# Mutations in an antibody Fv against translation initiation factor IF-2

A glutamate near the end of a helix marked the binding site on translation initiation factor IF-2 from Aurantimonadaceae. In the starting antibody Fv, CDR-H3 hydrogen-bonded to it through both backbone and side chains. The surrounding target surface, formed by two helices and the loop between them, was largely acidic.

Target sequence: MAKGIDSAIDSVSERVEGICEFLHELDSGKPVDEQALKTAVHDCANVSQSMKSLKRVAERLESQRKPSK

Starting Fv: VH: QVQLQQSGPELVRPGVSVKISCKGSGYTYDELVMHWVKQSHAKSLEWIGVFWSQNGQANYNQKFKGRATMTVDKSSSTAYMELARLTSEDSAIYYCARRDPKSPSFSGMEYWGQGTSVTVSS VL: DIVLTQSPASLAVSLGQRATISCRASESVKKGIVNFLNWFQQKPGQPPKLLISAAKRLKSGVPARFIGSGSGTDFSLNIHPVEEDDTAMYFCQQHIKEPFTFGGGTKLEIK

All structures and binding effects described here were computed rather than measured. Residues are numbered sequentially along each chain, which makes that glutamate target E25, and antibody residues are labelled heavy or light. Each candidate was made from the best design so far, called the template, and compared with it.

## Light F36W

Predicted binding by the light F36W variant trailed that of the template. The CDR-L1 phenylalanine had rested against target E21 and H24. The larger indole may not have fitted there, but the tryptophan could not be placed reliably, leaving the cause uncertain.

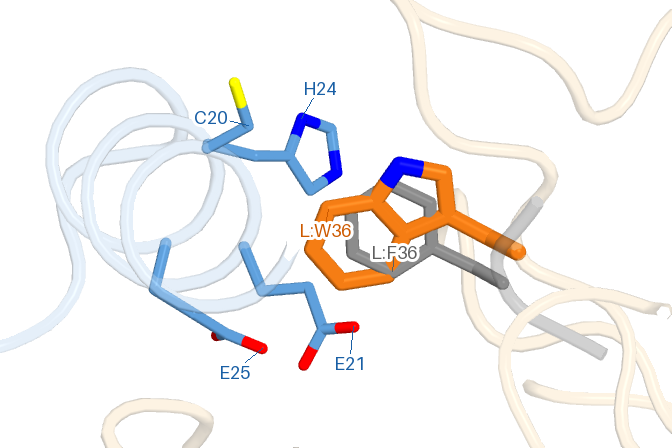
Light F36W is shown with the old side chain in gray, the new one in orange, and target C20, E21, H24 and E25 in blue. Each close-up shows one of several predicted models, with close polar atoms joined by dashes; only those that persist from model to model count as bonds in the text.

## Heavy L32F

On this prediction, heavy L32F made binding stronger, and it entered the template. Neither side chain at this CDR-H1 position held a steady contact with the target, so the effect was probably indirect. Heavy R99 gained a salt bridge to target E25, light K31 a hydrogen bond to target H24, and light E98 a contact with target K30. Heavy P104, S105 and F106 gave up some contact with target G18 or E25.

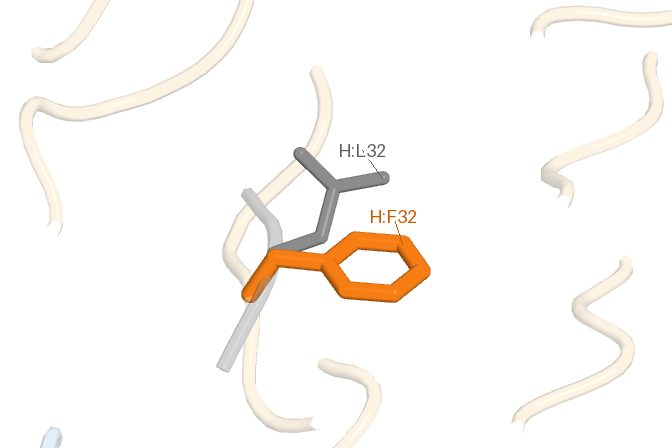
Heavy L32F is shown with no target residue near enough to be drawn.

## Light H95Y

In terms of modelled binding, light H95Y was an improvement over the template and was carried forward. The CDR-L3 histidine had only grazed target E21 and H24, whereas tyrosine hydrogen-bonded to E21. Its longer reach plausibly brought a donor within range of the carboxylate. The new model also added a salt bridge from light R57 to target E21 and a contact between heavy P104 and target Q35.

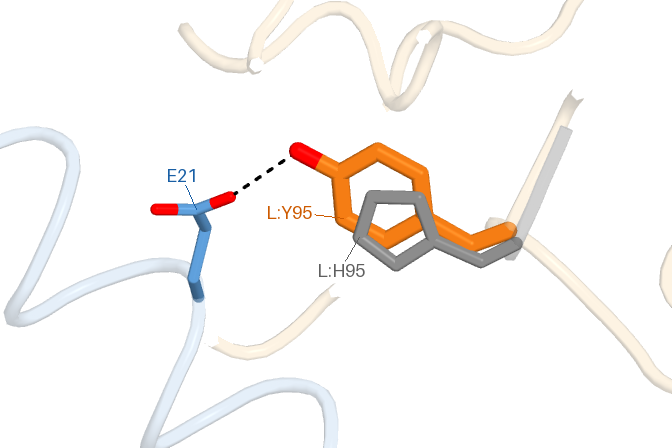
Light H95Y is shown beside target E21.

## Light F36L

Light F36L was predicted to weaken affinity for the target and was discarded. Leucine still lay against target E21 and H24, and light K56 gained a salt bridge to target E17, but light K31 lost its hydrogen bond to target H24. A flat phenyl ring may have supported this patch better than a branched side chain.

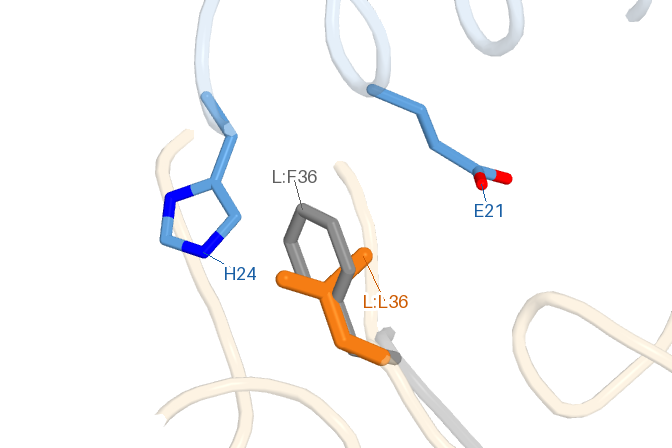
Light F36L is shown with target E21 and H24.

## Heavy R99K

Computed binding was impaired in the heavy R99K variant, so arginine stayed. This CDR-H3 arginine had formed salt bridges with target E25 and D33, and lysine kept only the latter. Heavy W52 and P104 also lost packing contacts. The shorter lysine was probably less able to span both carboxylates than the broad guanidinium group.

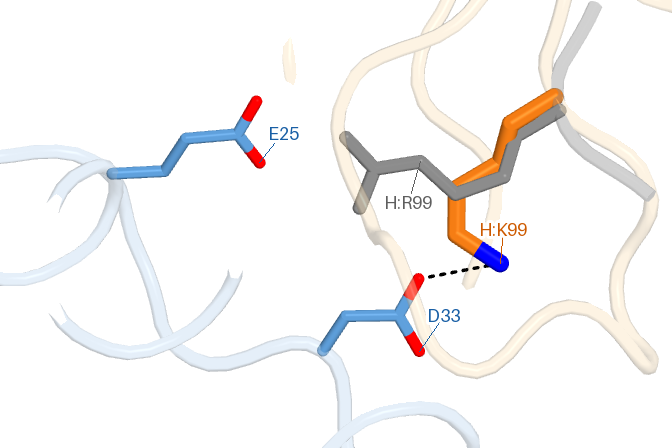
Heavy R99K is shown with target E25 and D33.

## Heavy W52F/R99K/F106I

Modelled binding by the heavy W52F/R99K/F106I variant fell behind that of the template, which was retained. In CDR-H2, F52 kept the tryptophan's contacts with target K30 and P31 but not E25, and heavy K99 again paired only with target D33. In CDR-H3, F106 had packed against target E21, F22, E25 and A36. Isoleucine instead met target E25, K30 and D33, with a backbone hydrogen bond to E25.

New hydrogen bonds from heavy S105 and S107 to target E25 evidently did not compensate. R99K had been unfavorable alone, but the effects of the other two mutations could not be separated.

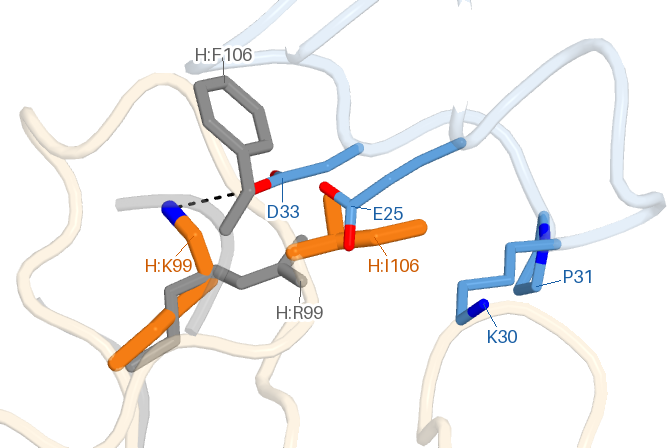
Heavy F106I and R99K are shown with target E25, K30, P31 and D33, with the old binder laid onto the new pose.

## Heavy E31D/Q54D/F106T

By this prediction, heavy E31D/Q54D/F106T strengthened binding, and the candidate became the template. In CDR-H1, E31 had lacked a stable contact, whereas D31 touched target D33 and Q35. At CDR-H2 position 54, the hydrogen bond to the target backbone moved from V32 to E34. Both new aspartates sat near acidic target residues, a repulsion that was apparently tolerated.

Heavy T106 traded the phenylalanine's broad packing for backbone and side-chain hydrogen bonds to target E25 and a contact with target D33. Heavy P104 settled against target G18, F22 and T39, perhaps using room freed by the ring, while heavy R99 lost its bridge to target E25. No single mutation could be credited with the gain.

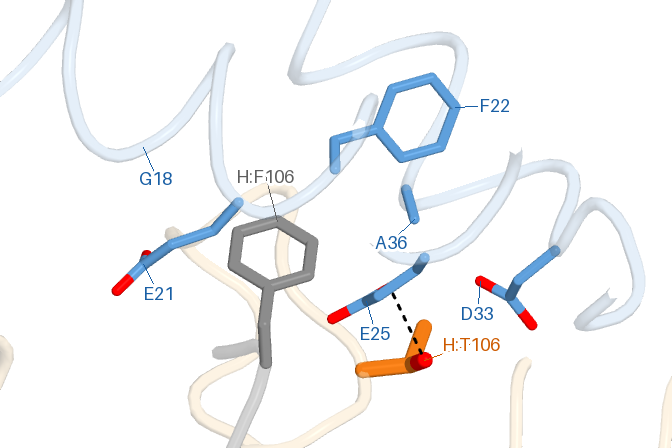
Heavy F106T is shown with target G18, E21, F22, E25, D33 and A36.

## Light F36T

For predicted binding, light F36T was a large step backward from the template. The phenylalanine had covered target E21 and H24, and the model gave no dependable placement for threonine. Together with the tryptophan and leucine results, this suggested a need for both the size and the shape of a phenyl ring.

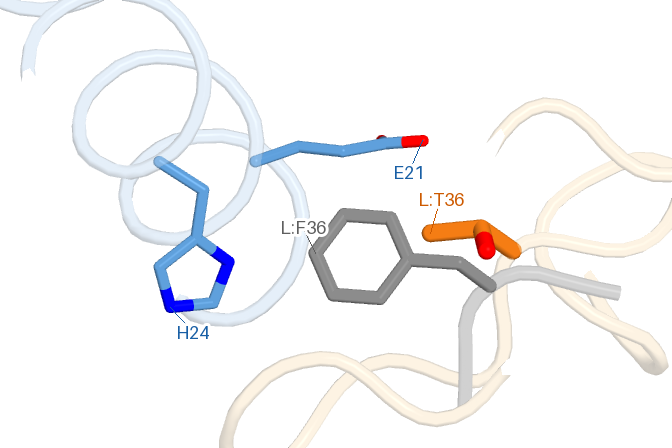
Light F36T is shown beside target E21 and H24.

## Light Y95W

Light Y95W was expected to weaken affinity greatly. Tryptophan lay against target E21, H24 and E25 but lacked the tyrosine's hydrogen bond to E21, and light R57 lost its salt bridge to the same glutamate. As with histidine earlier, the missing feature seemed to be a well-placed donor, which wider packing did not replace.

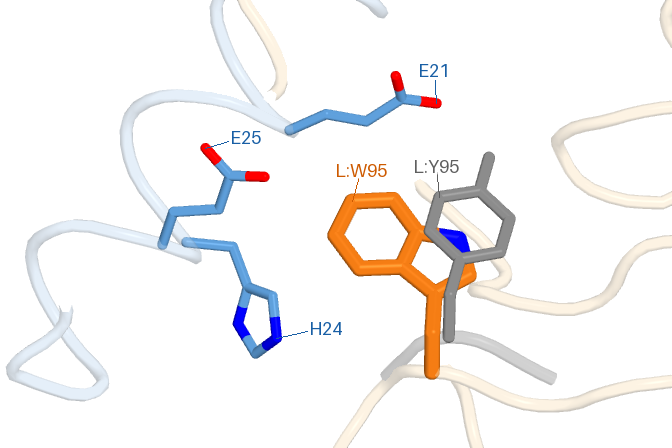
Light Y95W is shown with target E21, H24 and E25.

## Light V34R

Modelled binding was severely impaired in the light V34R variant. The CDR-L1 valine had contacted target E17, and arginine added a salt bridge to it while also reaching target C20. Across the interface, however, heavy Y29 parted from target Q35, and heavy D31 and T106 lost their packing against target D33. The long side chain may have shifted the Fv at a cost greater than the charge pair returned.

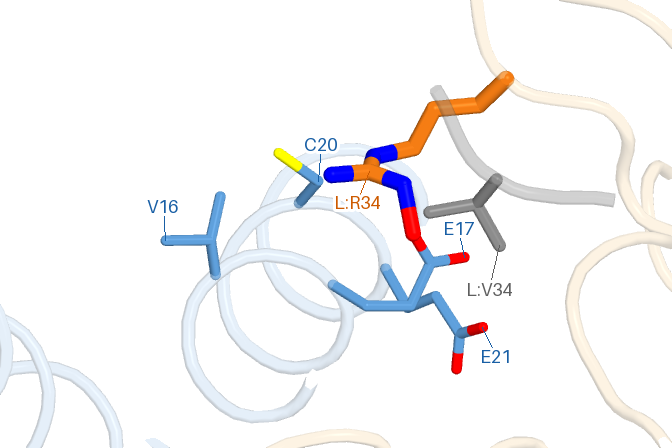
Light V34R is shown with target V16, E17, C20 and E21.

## Heavy Y29T

Computed binding by the heavy Y29T variant trailed that of the template. The CDR-H1 tyrosine had leaned on target Q35, whereas threonine made no lasting contact, and heavy D31 no longer packed against target D33. Threonine was probably too short to hold this edge of the interface.

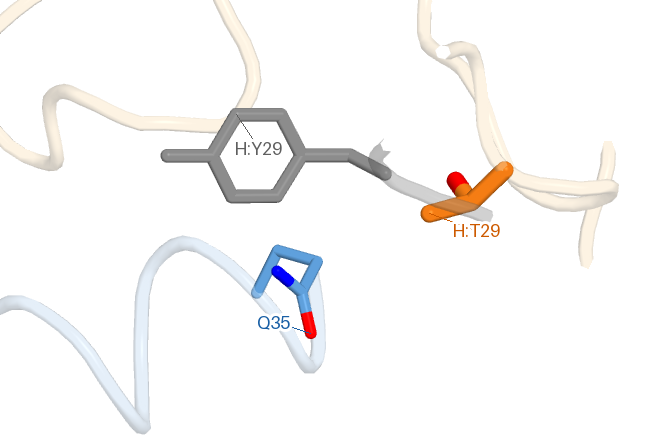
Heavy Y29T is shown beside target Q35.

## Heavy P104E

On this prediction, heavy P104E made binding much weaker. Glutamate kept the CDR-H3 proline's contacts with target G18, F22, T39 and A40 but brought negative charge close to target D43. Repulsion and the cost of placing a carboxylate in a mostly nonpolar patch were likely causes. Heavy D31 also lost its packing, and heavy D54 its hydrogen bond.

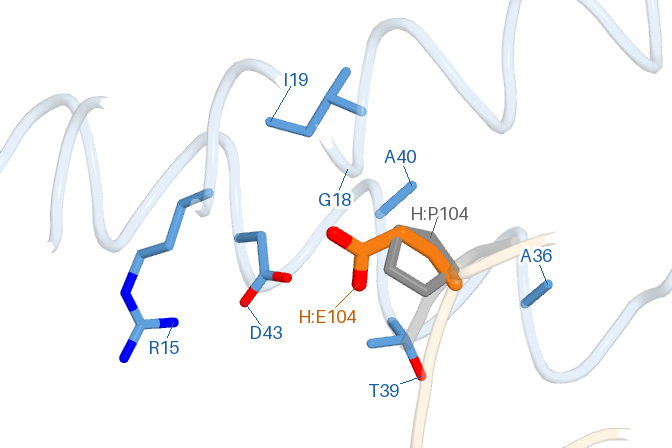
Heavy P104E is shown among target residues including G18, T39, A40 and D43.

## Light I96A

In terms of predicted binding, light I96A was a step backward. The backbone hydrogen bond from this CDR-L3 position to target H24 survived, but light K31 lost its hydrogen bond to that histidine and its salt bridge to target D27. The isoleucine side chain may therefore have helped to position CDR-L1.

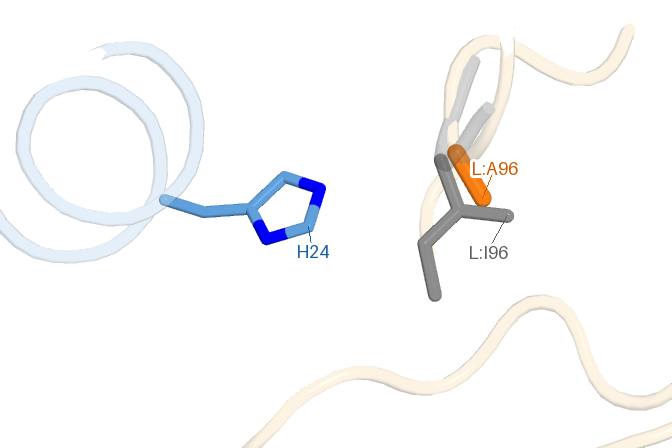
Light I96A is shown beside target H24.

## Heavy P104S

Heavy P104S lowered the computed affinity for the target. Serine still touched target T39 and A40 and hydrogen-bonded to the backbone of target G18, but it gave up the proline's packing against target G18 and F22. Since glutamate had also fared poorly, the rigid, nonpolar ring appeared to suit this patch better than a polar side chain.

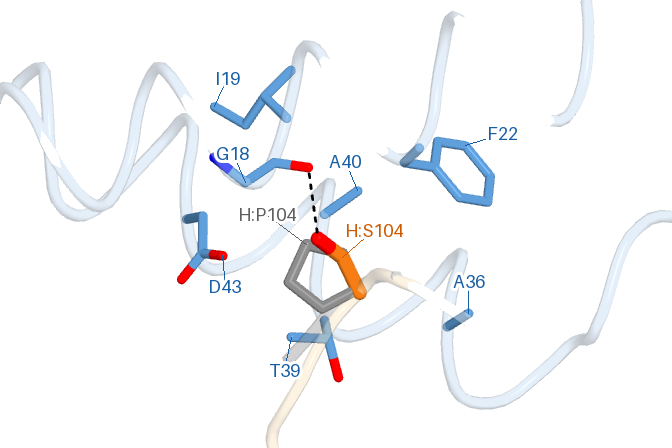
Heavy P104S is shown among target residues including G18, F22, T39 and A40.

## Heavy S103A

Predicted binding was impaired in the heavy S103A variant. The CDR-H3 serine had only brushed target T39, and alanine made no steady contact, so direct interactions explained little. Heavy P104 lost contact with target F22 and heavy Y29 with target Q35, hinting that the serine helped to shape the loop.

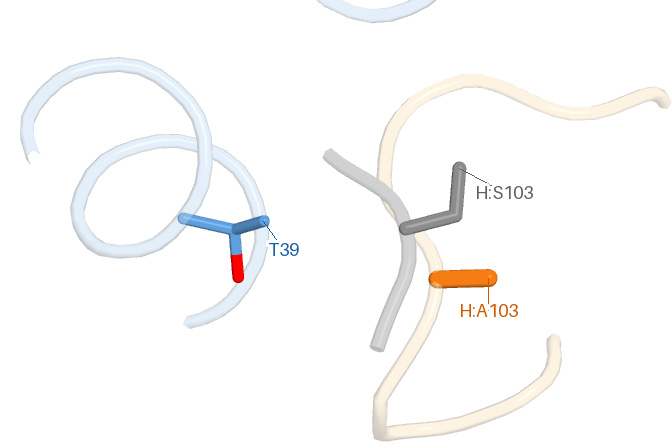
Heavy S103A is shown beside target T39.

## Heavy E31D/L32F/Q54D/F106T with light H95Y

The best design combined heavy E31D/L32F/Q54D/F106T with light H95Y. Its predicted binding was far better than that of the starting Fv, and its interface was modelled with confidence.

Final Fv: VH: QVQLQQSGPELVRPGVSVKISCKGSGYTYDDFVMHWVKQSHAKSLEWIGVFWSDNGQANYNQKFKGRATMTVDKSSSTAYMELARLTSEDSAIYYCARRDPKSPSTSGMEYWGQGTSVTVSS VL: DIVLTQSPASLAVSLGQRATISCRASESVKKGIVNFLNWFQQKPGQPPKLLISAAKRLKSGVPARFIGSGSGTDFSLNIHPVEEDDTAMYFCQQYIKEPFTFGGGTKLEIK

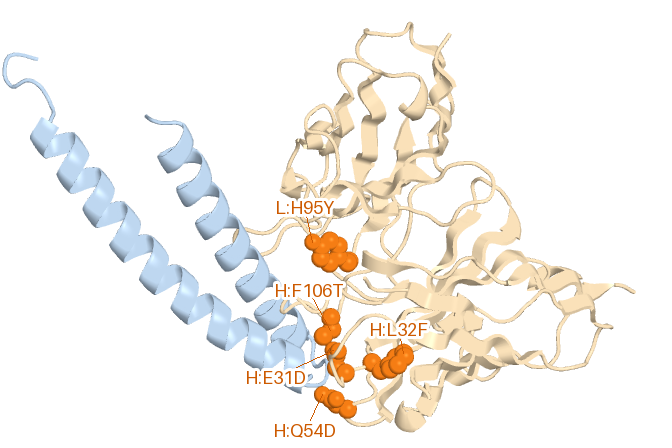
The whole complex is shown with the target in pale blue, the Fv in pale orange, and the side chains that differ from the start as orange spheres.

## What the target wants from a binder

The predictions favored well-placed partners for the target's acidic helix. Heavy S105, T106 and S107 hydrogen-bonded to target E25, light Y95 offered a hydroxyl to target E21, light R57 paired with target E17 and E21, and light K31 paired with target D27. For packing, they favored phenylalanine at light 36 against target E21 and H24, proline at heavy 104 between the helices, and tyrosine at heavy 29 against target Q35.

Heavy F32, heavy S103 and the side chain of light I96 appeared to give indirect support. Arginine was preferred to lysine at heavy 99 on the template where it was tested, while heavy D31, D54 and T106 were supported only as a set.

The predictions argued against resizing the ring at light 36, tryptophan at light 95, and polar residues at heavy 104, especially an acid near target D43. They also disfavored arginine at light 34: even on this acidic surface, an added salt bridge did not make up for contacts lost elsewhere.